The target is ThiS from Anditalea andensis, a small sulfur-carrier protein of thiamine biosynthesis.

Target sequence: MEVIINDQRKNFPDHHQISAEELVSLTYPQSQKGIALAIGDKVIPKELWKATLIQPEDQLLIFRATQGG

Starting binder, a helical minibinder of 91 residues: SEELIELNFKQMVGFARFLIRKKLKRSPGKASEEELKEYIKLAVKTALDNFLEAAEDLTDDMEKVKKKYKKKFKEFEKEMEKELKEFLKAQ

Predicted starting complex, target first:
């Protein structure tokens, strides 16, 4: 499926359904610490990522805090 | 590093402010003041939680950071509620 992340189109061809948790893990495989997520104009708290299914053509904003050196 | 923690605070506040302002622009006449207040609360809580998560690796004294920055996020939330009220008056 295709989604829009930070105004760039991304494709996840091996996924028929993907949760927000899975999408963030695929995008940031090293660490999900300090990541904030919004879908459209809805802020998705981290405790809801497992239960939130991403729809095709969803517009996601992903923001990551600076982790230091 | 207190400098890096302060930078992360400014970045998380910037993210939350951007989302709140985007929501205000897309909601004139469609969302109640109470719905927009709830959106502000959620955006601020999300920013605070992510800030605290990142800070755990940057300090030996999380209680000091929590005390200082929970207050700063509350002040930011009040600032955004004031901005909401001013936005609604300008409609």
């Amino acid at each position: 499926m295709e989604v829009i992340i930070n105004d760039q189109r991304k494709n996840f061809p091996d996924h028929h359904q993907i949760s927000a948790e899975e999408l963030v893990s695929l995008t940031y495989p090293q660490s999900q610490k300090g990541i904030a997520l919004a879908i459209g104009d809805k802020v998705i708290p981290k405790e809801l990522w497992k239960a939130t299914l991403i729809q095709p053509e969803d517009q996601l904003l992903i923001f990551r805090a600076t982790q230091g050196g | 590093s207190e400098e890096l923690i302060e930078l992360n605070f400014k970045q998380m506040v910037g993210f939350a402010r951007f989302l709140i302002r985007k929501k205000l622009k897309r909601s004139p006449g469609k969302a109640s003041e109470e719905e927009l207040k709830e959106y502000i609360k959620l955006a601020v809580k999300t920013a605070l939680d992510n800030f605290l998560e990142a800070a755990e690796d940057l300090t030996d004294d999380m209680e000091k950071v929590k005390k200082k920055y929970k207050k700063k996020f509350k002040e930011f939330e009040k600032e955004m509620e004031k901005e909401l009220k001013e936005f609604l008056k300008a409609q």

The site on ThiS centres on a nonpolar patch formed by A36, A38, L61 and F63 in strands and V43 in a loop. Around it lie the target's K33, G34, G40 and D41 in loops, its helical K46 and E47, and its C-terminal tail from A65 onward. All structures and outcomes here are computed rather than measured, with binding judged by scoring predicted interfaces. Each design is compared with the parent sequence, meaning the best so far, and only edits that rank higher are kept.

## Design 1: L42→R

L42→R in helix 2 leaves predicted affinity about the same. The leucine rests against target V43, whereas the arginine finds no lasting partner. This one nonpolar contact appears dispensable, but the edit brings no advantage and L42 stays.

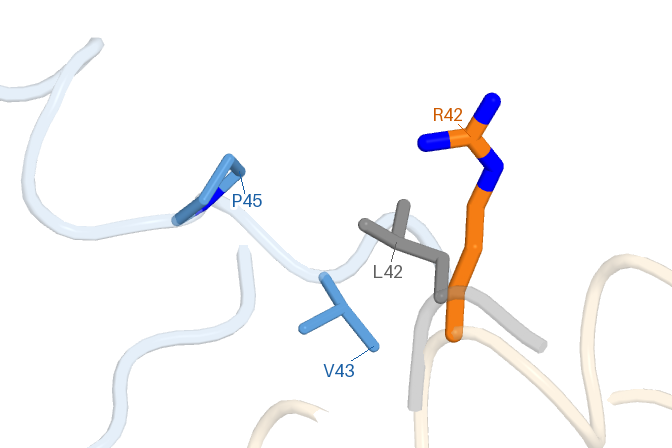
L42→R beside target V43 and P45, with the old side chain in gray, the new one in orange and target residues in blue. Here and below, any dashes link polar atoms that lie close in one sampled model; the text follows the consensus of the predictions, so the two can differ.

## Design 2: E38→K

With E38→K, the design ranks level with the parent sequence. Neither side chain at this helix 2 position keeps in contact with ThiS, which probably explains why reversing the charge matters so little.

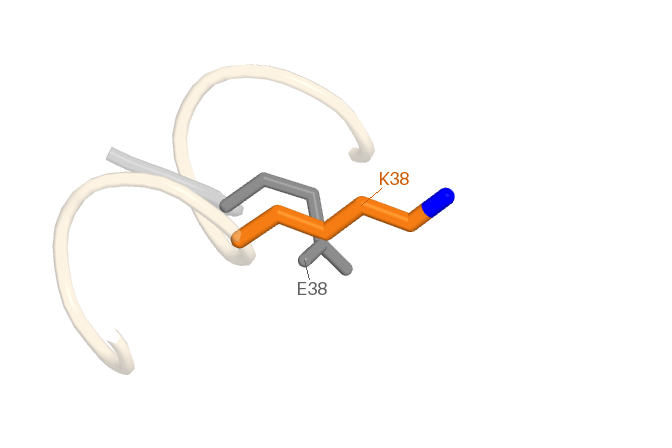
E38→K, with no target residue near enough to draw.

## Design 3: N50→Y

N50→Y makes a poorer predicted binder. The asparagine in helix 2 sits against target G34 and A36 and hydrogen-bonds to the backbone of target I35. The tyrosine variant cannot be placed reliably on ThiS, so its contacts are unknown. A bulky ring plausibly fits badly where a small amide approaches the target's main chain.

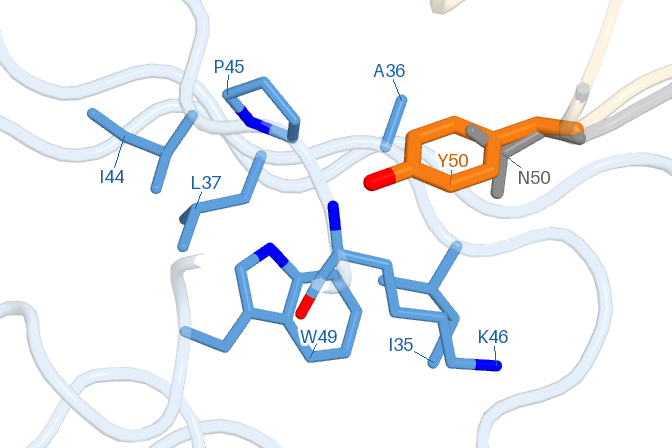
N50→Y among target residues including I35, A36, P45 and K46.

## Design 4: Y39→M

Predicted affinity holds steady with Y39→M in helix 2. The tyrosine touches target D41 and V43 and hydrogen-bonds to the D41 backbone. Methionine keeps none of this, and binder L42 also leaves target V43. A new salt bridge from binder R26 to target D41 may offset these losses.

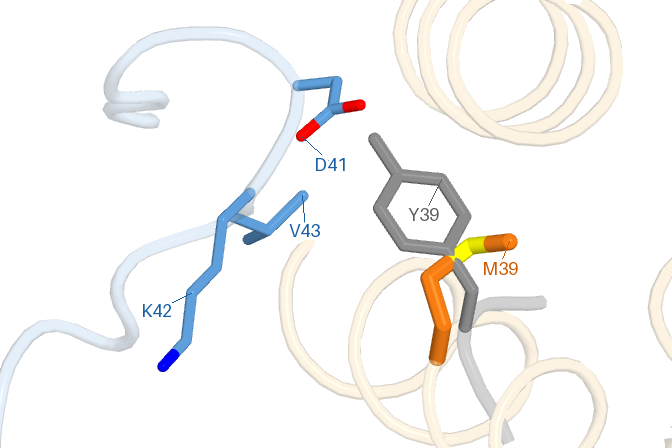
Y39→M near target D41, K42 and V43.

## Design 5: A54→V

A54→V is predicted to boost binding. Alanine in helix 2 only grazes target A65 and Q67, while the larger valine settles against Q67, perhaps filling space beside the tail. Helix 1 contacts shift too: binder L7 takes over from L4 and N8 in packing against target T66, and binder Q11 reaches target A65. V54 is carried forward.

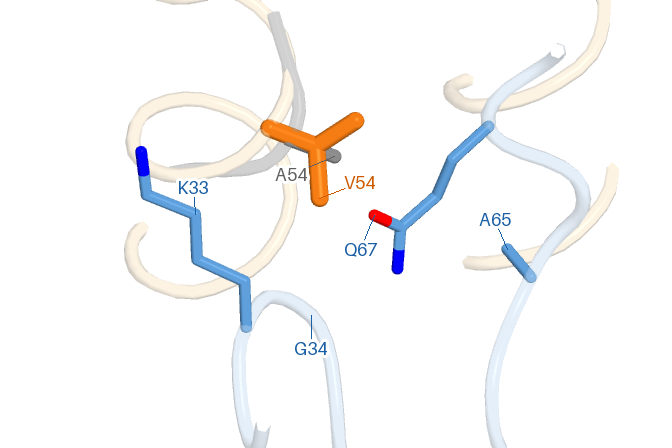
A54→V with target K33, G34, A65 and Q67.

## Design 6: K22→R

Predicted affinity rises sharply with K22→R in helix 1. Lysine only brushes target G40 and L61, but arginine hydrogen-bonds to the G40 backbone. Its long reach and multiple hydrogen-bond donors probably suit this loop. Alongside, binder R26 forms a salt bridge with target D41, while binder K23 loses both its bridge and its packing there. R22 joins the parent sequence.

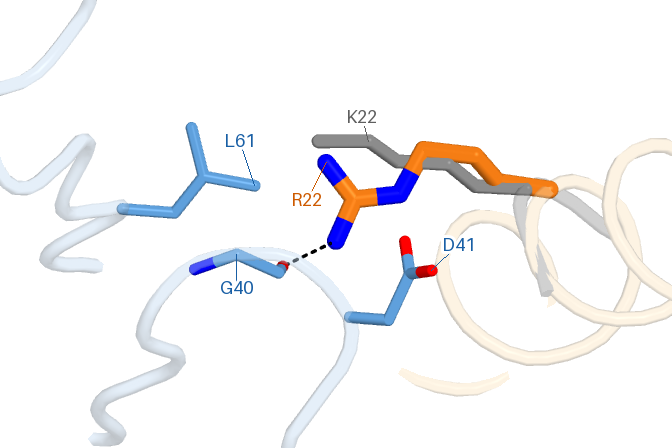
K22→R beside target G40, D41 and L61.

## Design 7: F18→M

The F18→M design ranks lower. In the parent sequence this helix 1 phenylalanine makes only light contact with target L61, and methionine actually meets L61 more fully. The contacts therefore do not explain the drop. F18 stays.

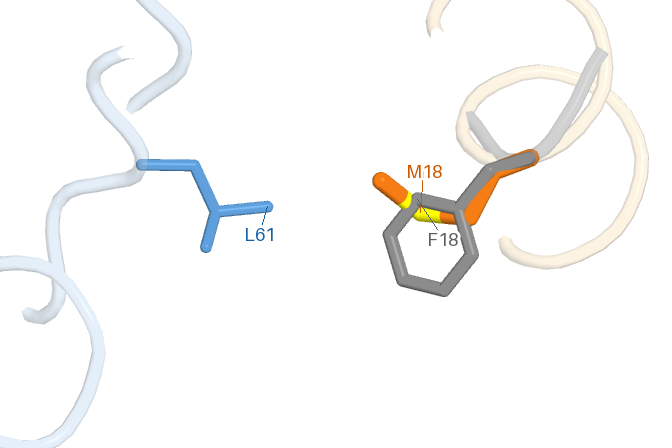
F18→M next to target L61.

## Design 8: L4→F

L4→F, near the start of helix 1, makes no clear difference to the ranking. Both side chains lie against target G68. Binder Q11 trades a hydrogen bond to target T66 for packing, and binder L58 gains contact with target Q67. The larger ring seems to rearrange contacts along the tail without net benefit.

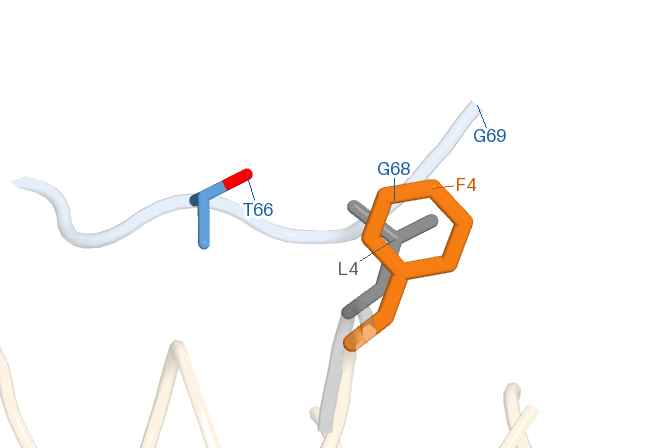
L4→F with target T66, G68 and G69.

## Design 9: M12→N

M12→N gives a better predicted binder and is kept. Methionine in helix 1 touches target F63 and A65, while the shorter asparagine touches only F63. Elsewhere, binder K23 regains contact with target D41, and binder N50 adds a hydrogen bond to the backbone of target G34. The benefit may be indirect, with a smaller residue letting the helices seat better.

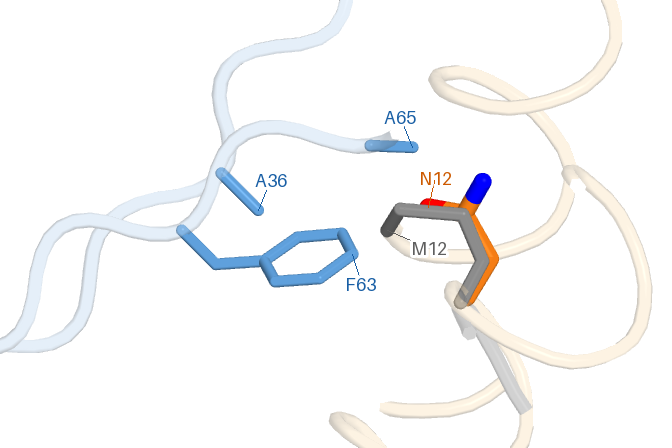
M12→N near target A36, F63 and A65.

## Design 10: L7→K

The ranking hardly moves with L7→K in helix 1. Leucine leans on target T66, whereas lysine only skims it, and binder L19 loses contact with target A38. Close packing at position 7 appears optional.

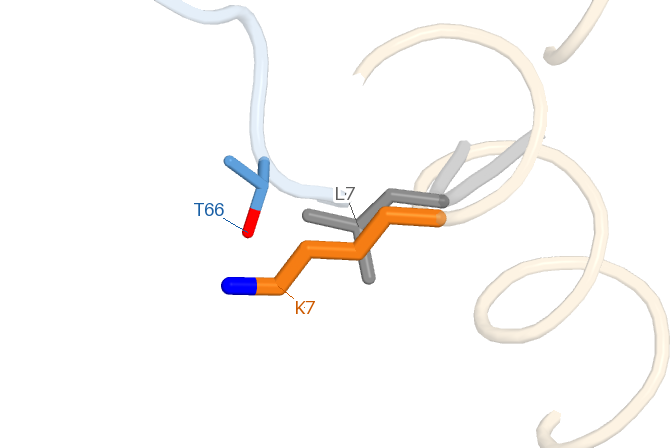
L7→K beside target T66.

## Design 11: T46→V

With T46→V in helix 2, predicted affinity rises. Valine has much the same shape as threonine, with a methyl in place of the hydroxyl. It keeps the contact with target V43 and adds target P45, two nonpolar residues that likely suit it better. Binder L19 also reaches target V43, and binder D57 comes to rest against target K33. V46 is carried forward.

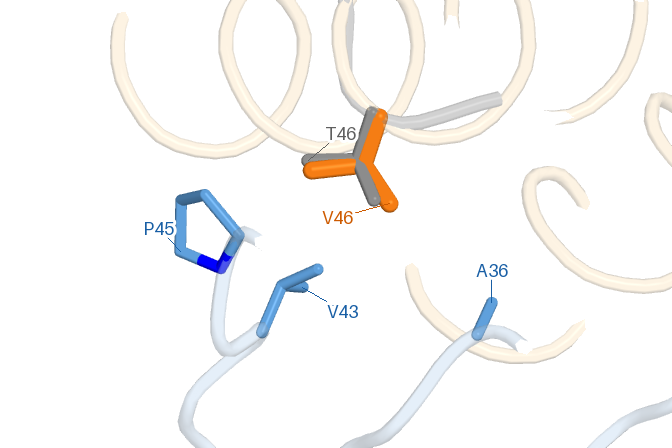
T46→V with target A36, V43 and P45.

## Design 12: L58→M

L58→M yields a comparable predicted binder. Methionine in helix 2 makes fuller contact with target Q67 than leucine does, but binder D57 loses its packing against target K33. The two changes may cancel, or both may be minor.

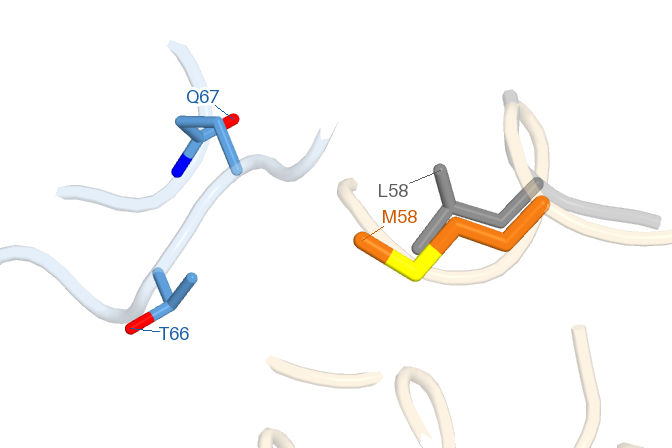
L58→M near target T66 and Q67.

## Design 13: K45→R

K45→R is predicted neither to boost nor to diminish binding. Both residues form a salt bridge from helix 2 to target E47, so either positive side chain seems to serve.

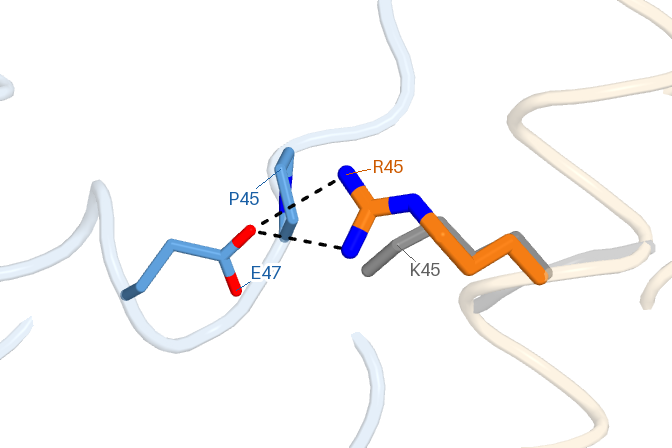
K45→R beside target P45 and E47.

## Design 14: N8→T

After N8→T in helix 1, predicted affinity is essentially unchanged. Threonine hydrogen-bonds to the backbone of target T66 as asparagine does, suggesting that a hydroxyl can stand in for the amide.

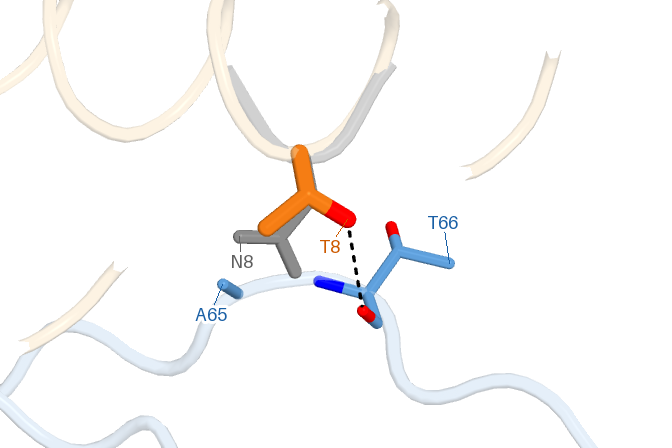
N8→T with target A65 and T66.

## Design 15: D57→Q

The D57→Q design ranks alongside the parent sequence. Aspartate in helix 2 lies against target K33 and forms a salt bridge with it, while neutral glutamine keeps only the packing. The charge pair apparently adds little, as is common where water competes for charged groups.

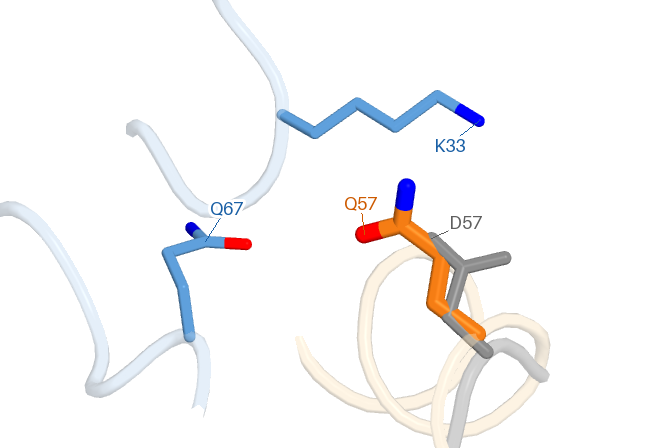
D57→Q near target K33 and Q67.

## Design 16: E81→K

E81→K has little effect on predicted binding. The position is in helix 3, outside the interface, and neither glutamate nor lysine engages ThiS.

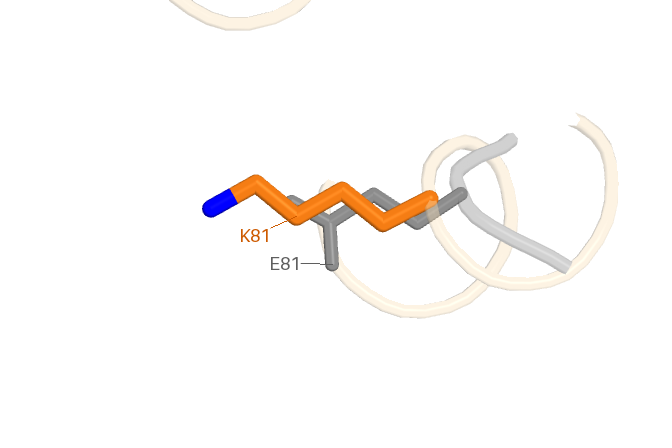
E81→K, with no target residue close enough to show.

## Design 17: Y39→F

Predicted affinity stays about level with Y39→F. Removing the hydroxyl removes the hydrogen bond to the backbone of target D41, and the ring makes only glancing contact with target D41, K42 and V43. Together with Y39→M, this suggests that the tyrosine's contacts are not essential.

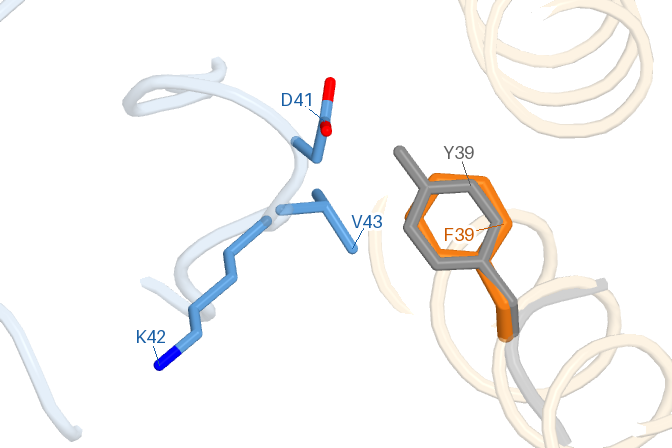
Y39→F beside target D41, K42 and V43.

## Final design

The best design carries M12→N + K22→R + T46→V + A54→V. It ranks far higher than the starting binder, and its interface is predicted with confidence.

Final sequence: SEELIELNFKQNVGFARFLIRRKLKRSPGKASEEELKEYIKLAVKVALDNFLEVAEDLTDDMEKVKKKYKKKFKEFEKEMEKELKEFLKAQ

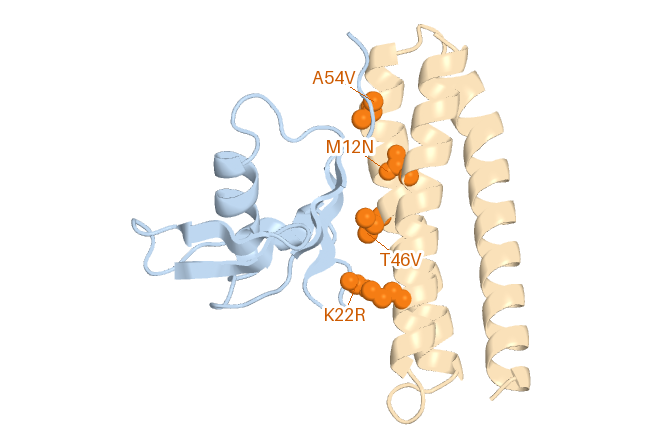
The final complex, with ThiS in pale blue, the binder in pale orange and side chains that differ from the start as orange spheres.

## What ThiS wants from a binder

The predictions favor two helices that cover the nonpolar patch and hydrogen-bond to the backbone around it. In helix 1, binder F15 and L19 cover target A36, A38, V43, L61 and F63, though neither is varied here. Arginine at binder position 22, reaching the backbone of target G40, gives the largest predicted gain. Asparagine is preferred to methionine at position 12, beside target F63, and phenylalanine to methionine at 18. Binder Q11 and a small polar residue at 8 hold the backbone of target T66.

In helix 2, the predictions favor compact nonpolar side chains: valine at 46 against target V43 and P45, and valine at 54 against target Q67. Between them, binder N50 and E53 hydrogen-bond to the target backbone around G34 and I35.

Binder positions 4, 7, 8, 38, 39, 42, 45, 57, 58 and 81 tolerate the single edits tried, so a contact gained or lost need not change predicted affinity. The edits to avoid are a bulky tyrosine at 50 and methionine at 18, both predicted to diminish binding.